Client: The target is the cadmium-induced protein CadI from Actinomycetota.

Target sequence: MSRVQLALNVDDLEAAITFYSRLFNAEPAKRKPGYANFAIADPPLKLVLLENPGTGGTLNHLGVEVGSSNTVHAEIARLTEAGLVTEKEIGTTCCFATQDKVWVTGPGGERWEVYTVLADSETFGSGPRHNDTSDGEASMCCDGQVAVGASG

Starting minibinder sequence: QTEPERILAEVDEAAKIMTAHELIEFFEKIAPRAGRIASATSDPNSPLMRIVKEAFRRLFEAIINKLMPQ

In silico complex, binder last:
């Protein structure tokens, strides 16, 4: 089953968690410093909340969570045949999970991903960390705003 | 016509004319209204909340259809 992912910037993560928990009668499936998500079954929604003060109420990125790596690979093939530039991340740990995904940039500059979660991770993954000083525009793999690359 | 029914009608109209990005902005506009309904209801499976959930289902399906055409 596929479900839409809405990744929203919020000013106050705890307030946003309280609001969306009430709205959807659900608890976060994952909750980390500056990050939370809800895996809602009815209606199907993957809601990601990213704490970015001053930017609340804006979209971080979009996506479609799919049920298998086979679906991700099928979407990579479809998007490639449609002439779109894709950024593939296969077996990559991101957002405290190991994932297969593809990123595409929309006509308005909006980033969207088709992804599946393979396993949970105790670490954030390939994004920037406190000890990583070599990359000033660090890629935040759960955050589509910095991932601008050439397809490989 | 109840507030959940108004939300559903607004979603149906928005889905016809809005882009995926506009539909997300629309989601953020209706979320406080839906939140007030949820806060006023003791039963998350009440008939009114089922209408709200159906409105969200249609909204999210509209976003998917704009992102992943057939």
């Amino acid at each position: 089953m596929s479900r839409v992912q809405l990744a929203l910037n919020v000013d106050d993560l705890e307030a946003a968690i309280t609001f969306y928990s009430r709205l959807f009668n659900a608890e976060p499936a994952k909750r980390k410093p500056g990050y939370a998500n809800f895996a809602i079954a009815d209606p199907p929604l993957k809601l990601v909340l990213l704490e970015n003060p001053g930017t609340g109420g804006t979209l971080n990125h979009l996506g479609v969570e799919v049920g298998s790596s086979n679906t991700v690979h099928a979407e990579i093939a479809r998007l490639t045949e449609a002439g779109l530039v894709t950024e593939k991340e296969i077996g990559t740990t991101c957002c405290f999970a190991t994932q297969d995904k593809v990123w595409v940039t929309g006509p308005g500059g909006e980033r969207w991903e088709v992804y599946t979660v393979l396993a949970d991770s105790e670490t954030f993954g390939s994004g920037p960390r406190h000890n990583d000083t070599s990359d000033g525009e660090a890629s935040m793999c759960c955050d589509g705003q910095v991932a601008v690359g050439a397809s490989g | 016509q109840t507030e959940p029914e108004r939300i559903l009608a607004e979603v149906d109209e928005a889905a016809k004319i809005m882009t995926a990005h506009e539909l997300i902005e629309f989601f953020e506009k209706i979320a406080p209204r839906a939140g007030r309904i949820a806060s006023a209801t003791s039963d998350p499976n009440s008939p009114l909340m089922r209408i709200v959930k159906e409105a969200f289902r249609r909204l999210f399906e509209a976003i998917i259809n704009k992102l992943m055409p057939q």

Consultant: Every structure here, and every gain, loss or tie in binding, is computed rather than measured.

Client: Consider Met68Leu in the binder. Does it raise, lower or preserve binding?

Consultant: It lowers predicted binding sharply. Met68, in a loop near the binder's end, rests against target Val64 and Glu75. With leucine, the binder cannot be placed reliably, perhaps because this site suits methionine's longer, flexible chain. The start remains the working design.

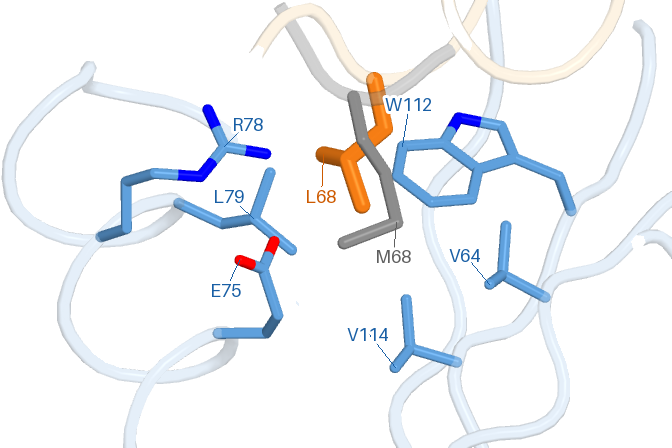
Met68Leu overlaid on the starting pose, with the old side chain gray, the new one orange and target residues, including Val64 and Glu75, blue. These views use one predicted model apiece and draw its polar contacts as dashes; the text goes by what most predictions agree on, which may be fewer bonds.

Client: Does the Ile64Glu variant bind less well than the working design?

Consultant: No, it is predicted to bind better. In helix 3, Ile64 touches target Val4. Glutamate instead hydrogen-bonds to target Ser2 and lies against target Val64, while binder Met68 adds contacts with target Val66 and Val114. The polar partner plausibly helps seat this end of the binder. The change carries forward.

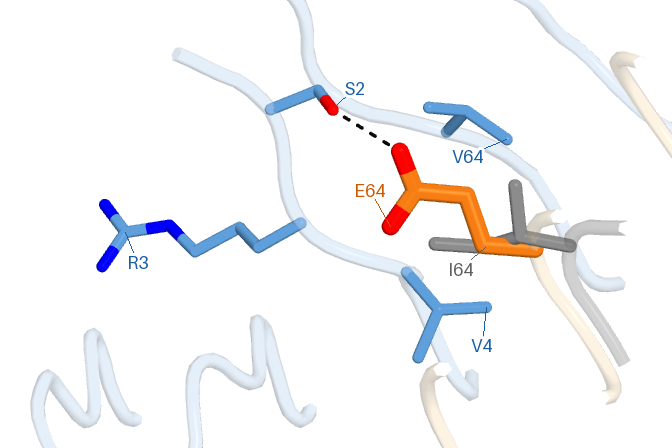
Ile64Glu with target Ser2, Val4 and Val64.

Client: Is Lys53Trp expected to keep, gain or lose binding?

Consultant: It is expected to lose a great deal. Lys53 in helix 3 meets target Pro43; tryptophan keeps that contact and adds target Phe24. The contacts do not explain the loss, and lysine stays.

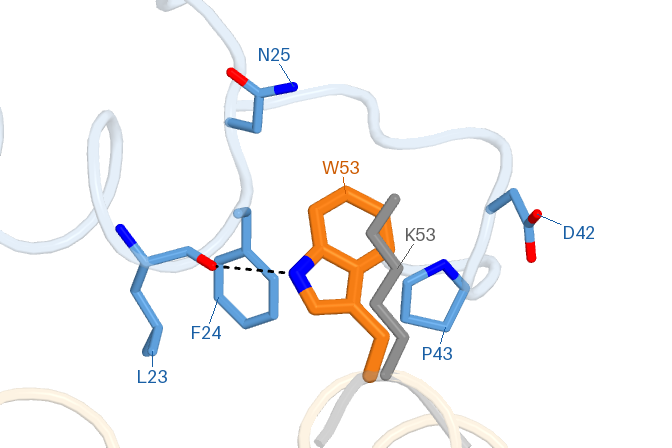
Lys53Trp with target Phe24, Asp42 and Pro43.

Client: Would Phe27Tyr make the design bind any differently?

Consultant: Yes, far more weakly in the prediction. Phe27 in helix 2 nestles against target Leu6, Tyr20 and Phe24, whereas the variant has no dependable bound arrangement. Burying a hydroxyl in this greasy patch may be costly, so Phe27 stays.

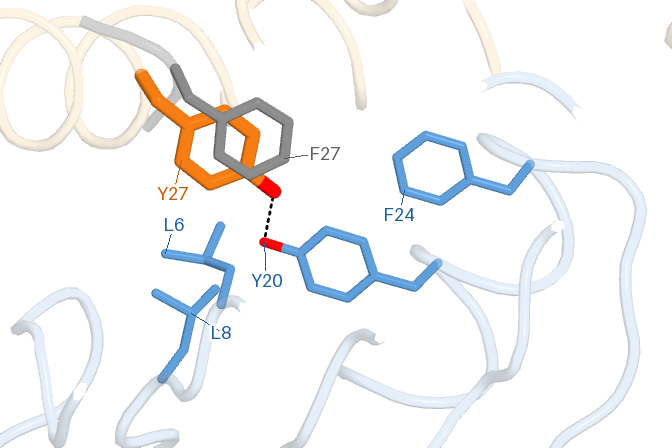
Phe27Tyr with target Leu6, Tyr20 and Phe24.

Client: Should I expect Glu28Leu to leave binding intact, or change it?

Consultant: Expect a change for the better. Glu28 in helix 2 lies against target Gly57, while leucine reaches target Leu8. Replacing a charge with hydrocarbon probably suits that nonpolar strand residue. Leu28 joins the working design.

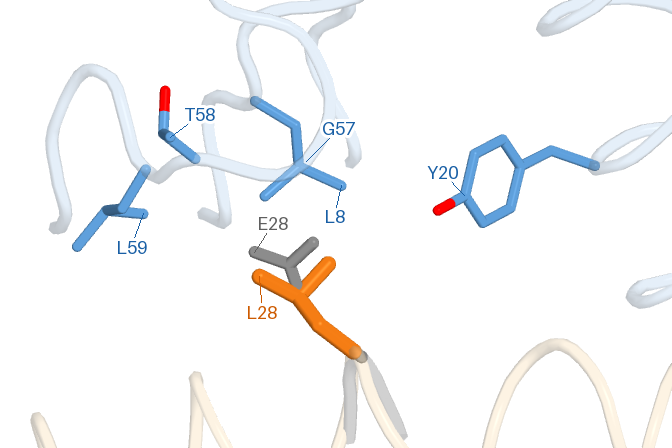
Glu28Leu with target Leu8 and Gly57.

Client: Explain briefly how Ala31Leu with Phe60Arg changes binding.

Consultant: The pair severely erodes predicted binding and is dropped. Ala31 in helix 2 touches target Phe19, and Phe60 in helix 3 covers target Val4, Phe24, Pro43 and Leu45. The variant has no convincing placement. Crowding at 31 or a buried charge at 60 could be responsible, but neither is isolated.

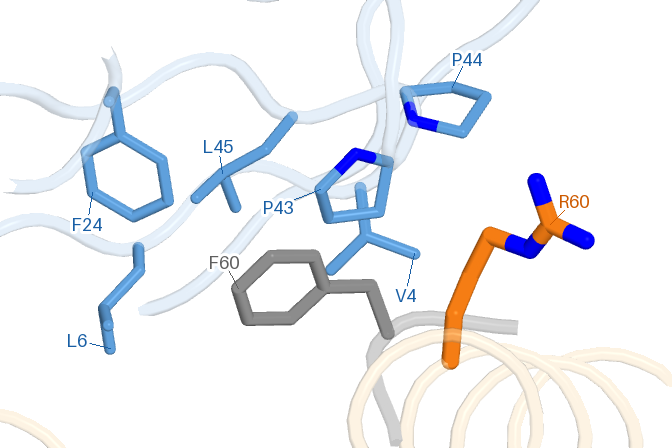
Phe60Arg with target Val4, Phe24, Pro43 and Leu45.

Client: Consider Ile24Gly with Ala31Ser. Do they raise, lower or preserve binding?

Consultant: They raise predicted binding. In helix 2, Ile24 presses on target Leu6, Leu59 and Leu62, which glycine only grazes; Ser31 keeps alanine's contact with target Phe19. Meanwhile, binder Glu25 and Leu28 gain target Leu59, and binder Ala38 gains target Leu23. Less bulk may let the helix settle differently, though neither change can take the credit alone. Both carry forward.

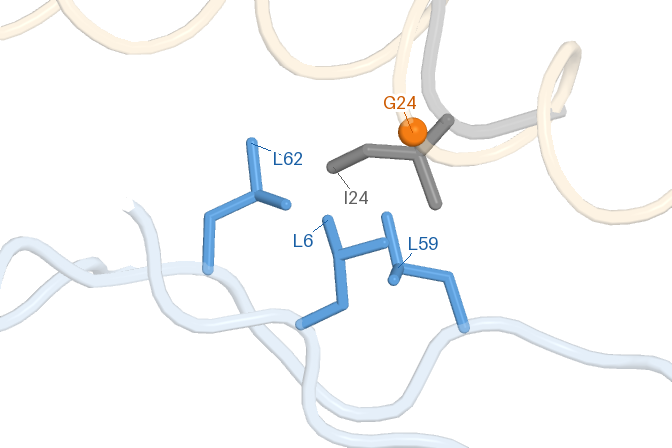
Ile24Gly with target Leu6, Leu59 and Leu62.

Client: Does the Phe60Ala variant bind less well than the working design?

Consultant: No, about as well, by prediction. The ring contacts target Val4, Leu6, Pro43 and Leu45, while alanine only brushes Val4 and Pro44. Binder Phe27 picks up target Leu45 and Leu47, and binder Ala34 picks up target Leu23, which may compensate. Phe60 stays, as ties are not carried forward.

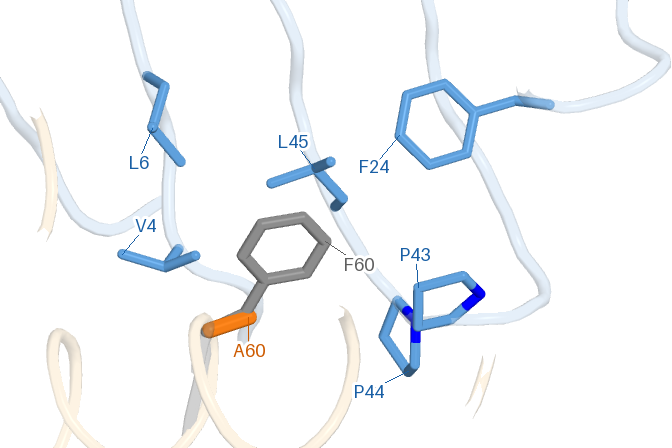
Phe60Ala with target Val4, Leu6, Pro43 and Leu45.

Client: Is Met49Val with Phe56Tyr expected to keep, gain or lose binding?

Consultant: It is expected to keep it. Both sit in helix 3. Met49 hardly reaches target Leu23, and valine has no lasting contact; either ring at 56 rests on target Leu23 and Phe24. Binder Lys53 gains a salt bridge to target Asp42 while binder Pro44 loses target Asn25, with no evident net benefit.

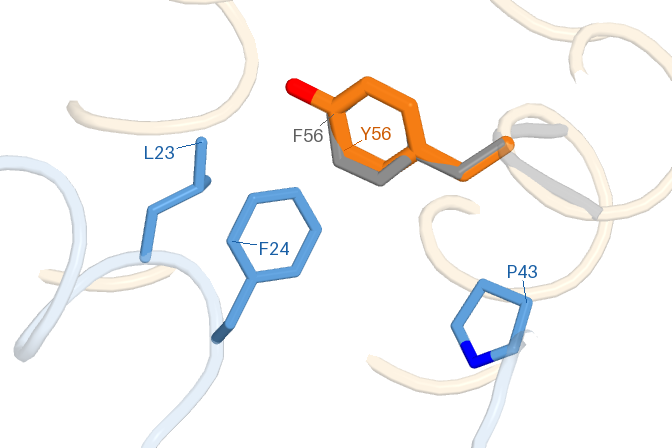
Phe56Tyr with target Leu23, Phe24 and Pro43.

Client: Would Pro32Asn make the design bind any differently?

Consultant: No, predicted binding is essentially the same. Proline and asparagine both merely skim target Phe19, so this helix 2 position seems peripheral.

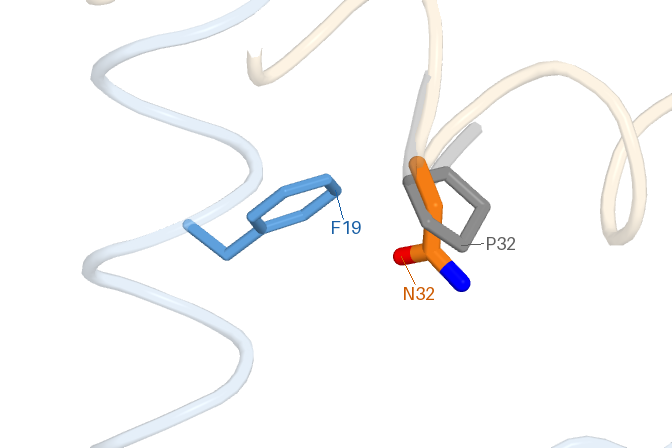
Pro32Asn with target Phe19.

Client: Should I expect Phe56Met to leave binding intact, or change it?

Consultant: Expect it to stay intact. Methionine keeps the contact with target Leu23 and gives up the one with Phe24, suggesting that a flexible nonpolar chain can stand in for the ring.

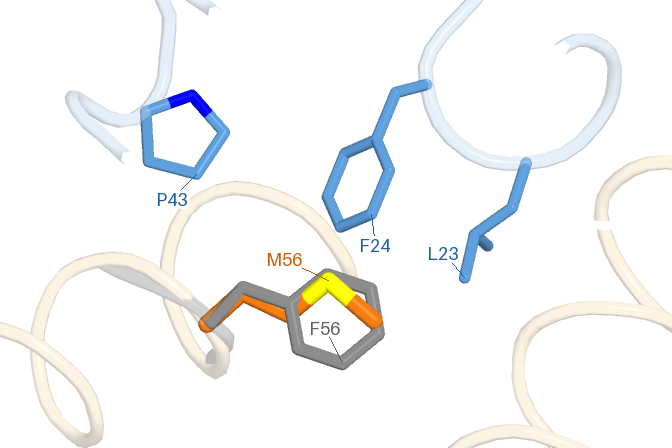
Phe56Met with target Leu23 and Phe24.

Client: How does Phe60Gly affect binding?

Consultant: It leaves predicted binding about as is. Of the ring's contacts, only a faint touch on target Val4 survives. As with alanine, binder Phe27 gains target Leu45 and Leu47, and binder Ala34 gains target Leu23, so helix 2 may again make up the difference.

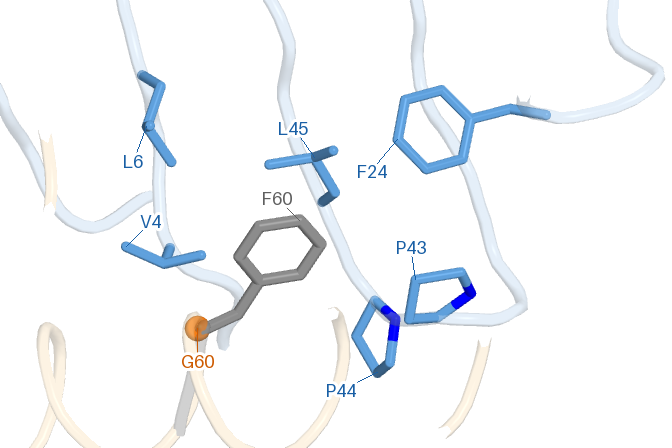
Phe60Gly with target Val4, Leu6, Pro43 and Leu45.

Client: Consider Gly35Ala. Does it raise, lower or preserve binding?

Consultant: It preserves modelled binding. Gly35 in helix 2 is at the fringe of target Phe19 and Leu23. The added methyl makes firmer contact with Phe19, but binder Ala38 loses target Leu23, possibly an even trade.

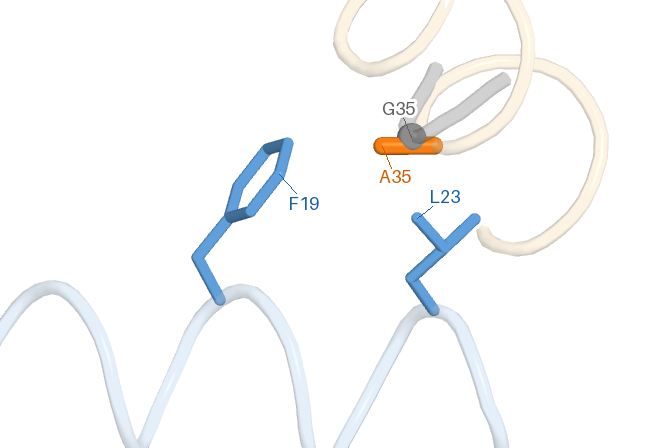
Gly35Ala with target Phe19 and Leu23.

Client: Does Phe27Val with Lys53Arg bind less well than the working design?

Consultant: No, it is predicted to do about as well. Val27 keeps target Leu6 but loses Tyr20 and Phe24, and binder Ala38 loses target Leu23. Arg53 leans on target Asp42 and Pro43, which lysine scarcely reaches in the working design. That may offset the losses, though the two changes cannot be separated.

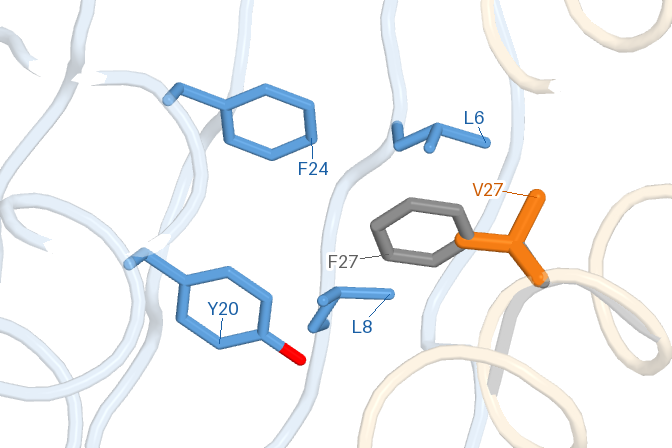
Phe27Val with target Leu6, Tyr20 and Phe24.

Client: Is Leu28Val expected to keep, gain or lose binding?

Consultant: It is expected to keep it. Leucine contacts target Leu8, Thr58 and Leu59; valine contacts Leu8 and Gly57. Their shared nonpolar contact with Leu8 may be what counts.

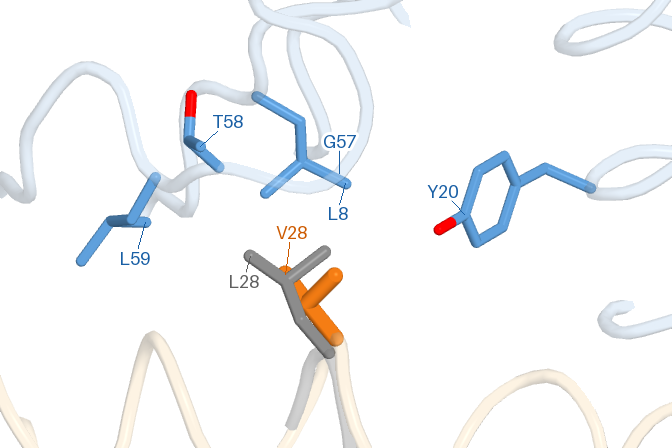
Leu28Val with target Leu8, Gly57, Thr58 and Leu59.

Client: Would Arg57Phe make the design bind any differently?

Consultant: Not appreciably, in the prediction. Arg57 in helix 3 lies along target Pro43, and phenylalanine spans target Pro43 and Pro44. Covering more of that loop appears to add little.

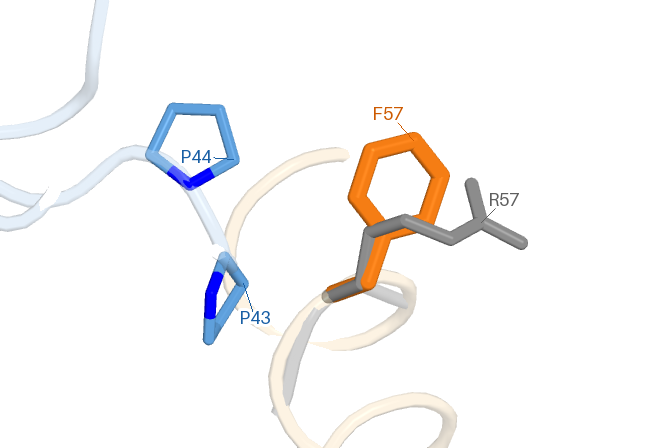
Arg57Phe with target Pro43 and Pro44.

Client: Should I expect Glu64Pro with Met68Phe to leave binding intact, or change it?

Consultant: Expect a change for the worse. Pro64 touches target Val4 but forfeits the hydrogen bond to Ser2. Phe68 meets target Trp112 in place of Val64, Val66, Glu75 and Val114, and binder Leu67 loses target Leu62 and Val64. Proline may distort the helix, or the ring may fit poorly. Neither change is kept.

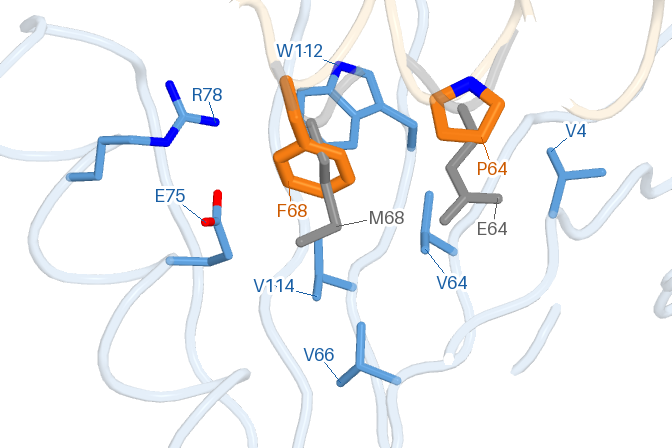
Glu64Pro and Met68Phe with target Val4, Val64, Trp112 and Val114.

Client: Briefly, how does Phe56Tyr alone affect binding?

Consultant: It leaves computed binding much as it is. Tyrosine keeps phenylalanine's contacts with target Leu23 and Phe24, and binder Phe27 gains target Leu47. This position apparently accommodates a hydroxyl, unlike position 27.

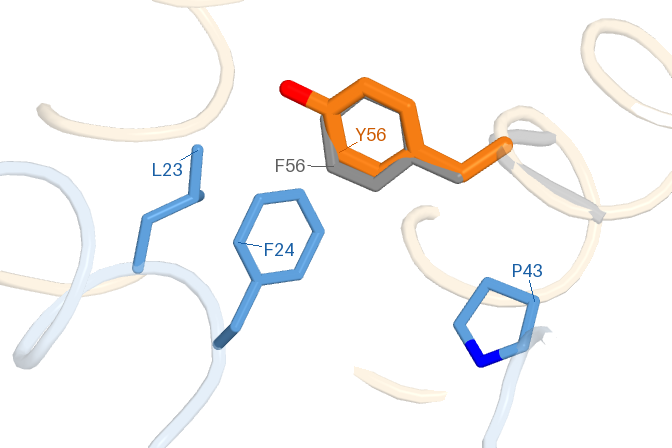
Phe56Tyr with target Leu23, Phe24 and Pro43.

Client: Which design ranks best overall?

Consultant: The working design with Ile24Gly, Glu28Leu, Ala31Ser and Ile64Glu. It is predicted to bind far better than the start, and its interface is modelled with confidence.

Its sequence: QTEPERILAEVDEAAKIMTAHELGEFFLKISPRAGRIASATSDPNSPLMRIVKEAFRRLFEAIENKLMPQ

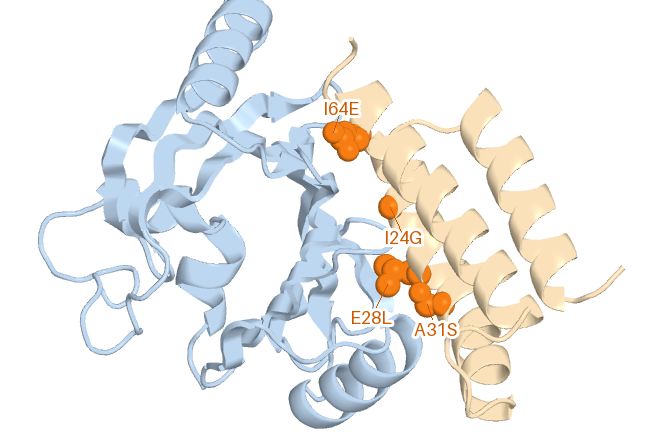
The final complex, with the target pale blue, the binder pale orange and side chains that differ from the start as orange spheres.

Client: What does this target want from a binder?

Consultant: The predictions favor two helices covering a largely nonpolar surface. On binder helix 2, they favor leucine or valine at 28 against target Leu8, and phenylalanine at 27 against target Leu6, Tyr20 and Phe24, though valine passes there alongside Arg53. Small residues at 24 and 31, glycine and serine, are favored as a pair.

Toward the binder's end, they favor glutamate at 64 for its hydrogen bond to target Ser2, and methionine at 68 against target Val64, Val66, Glu75 and Val114, with binder Leu67 packed alongside. The middle of helix 3 is more forgiving: 56 accepts phenylalanine, tyrosine or methionine, and 60 can shrink to alanine or glycine despite its ring's broad contacts.

They disfavor Phe27Tyr, Lys53Trp and Met68Leu individually, as well as Ala31Leu paired with Phe60Arg, and Glu64Pro paired with Met68Phe.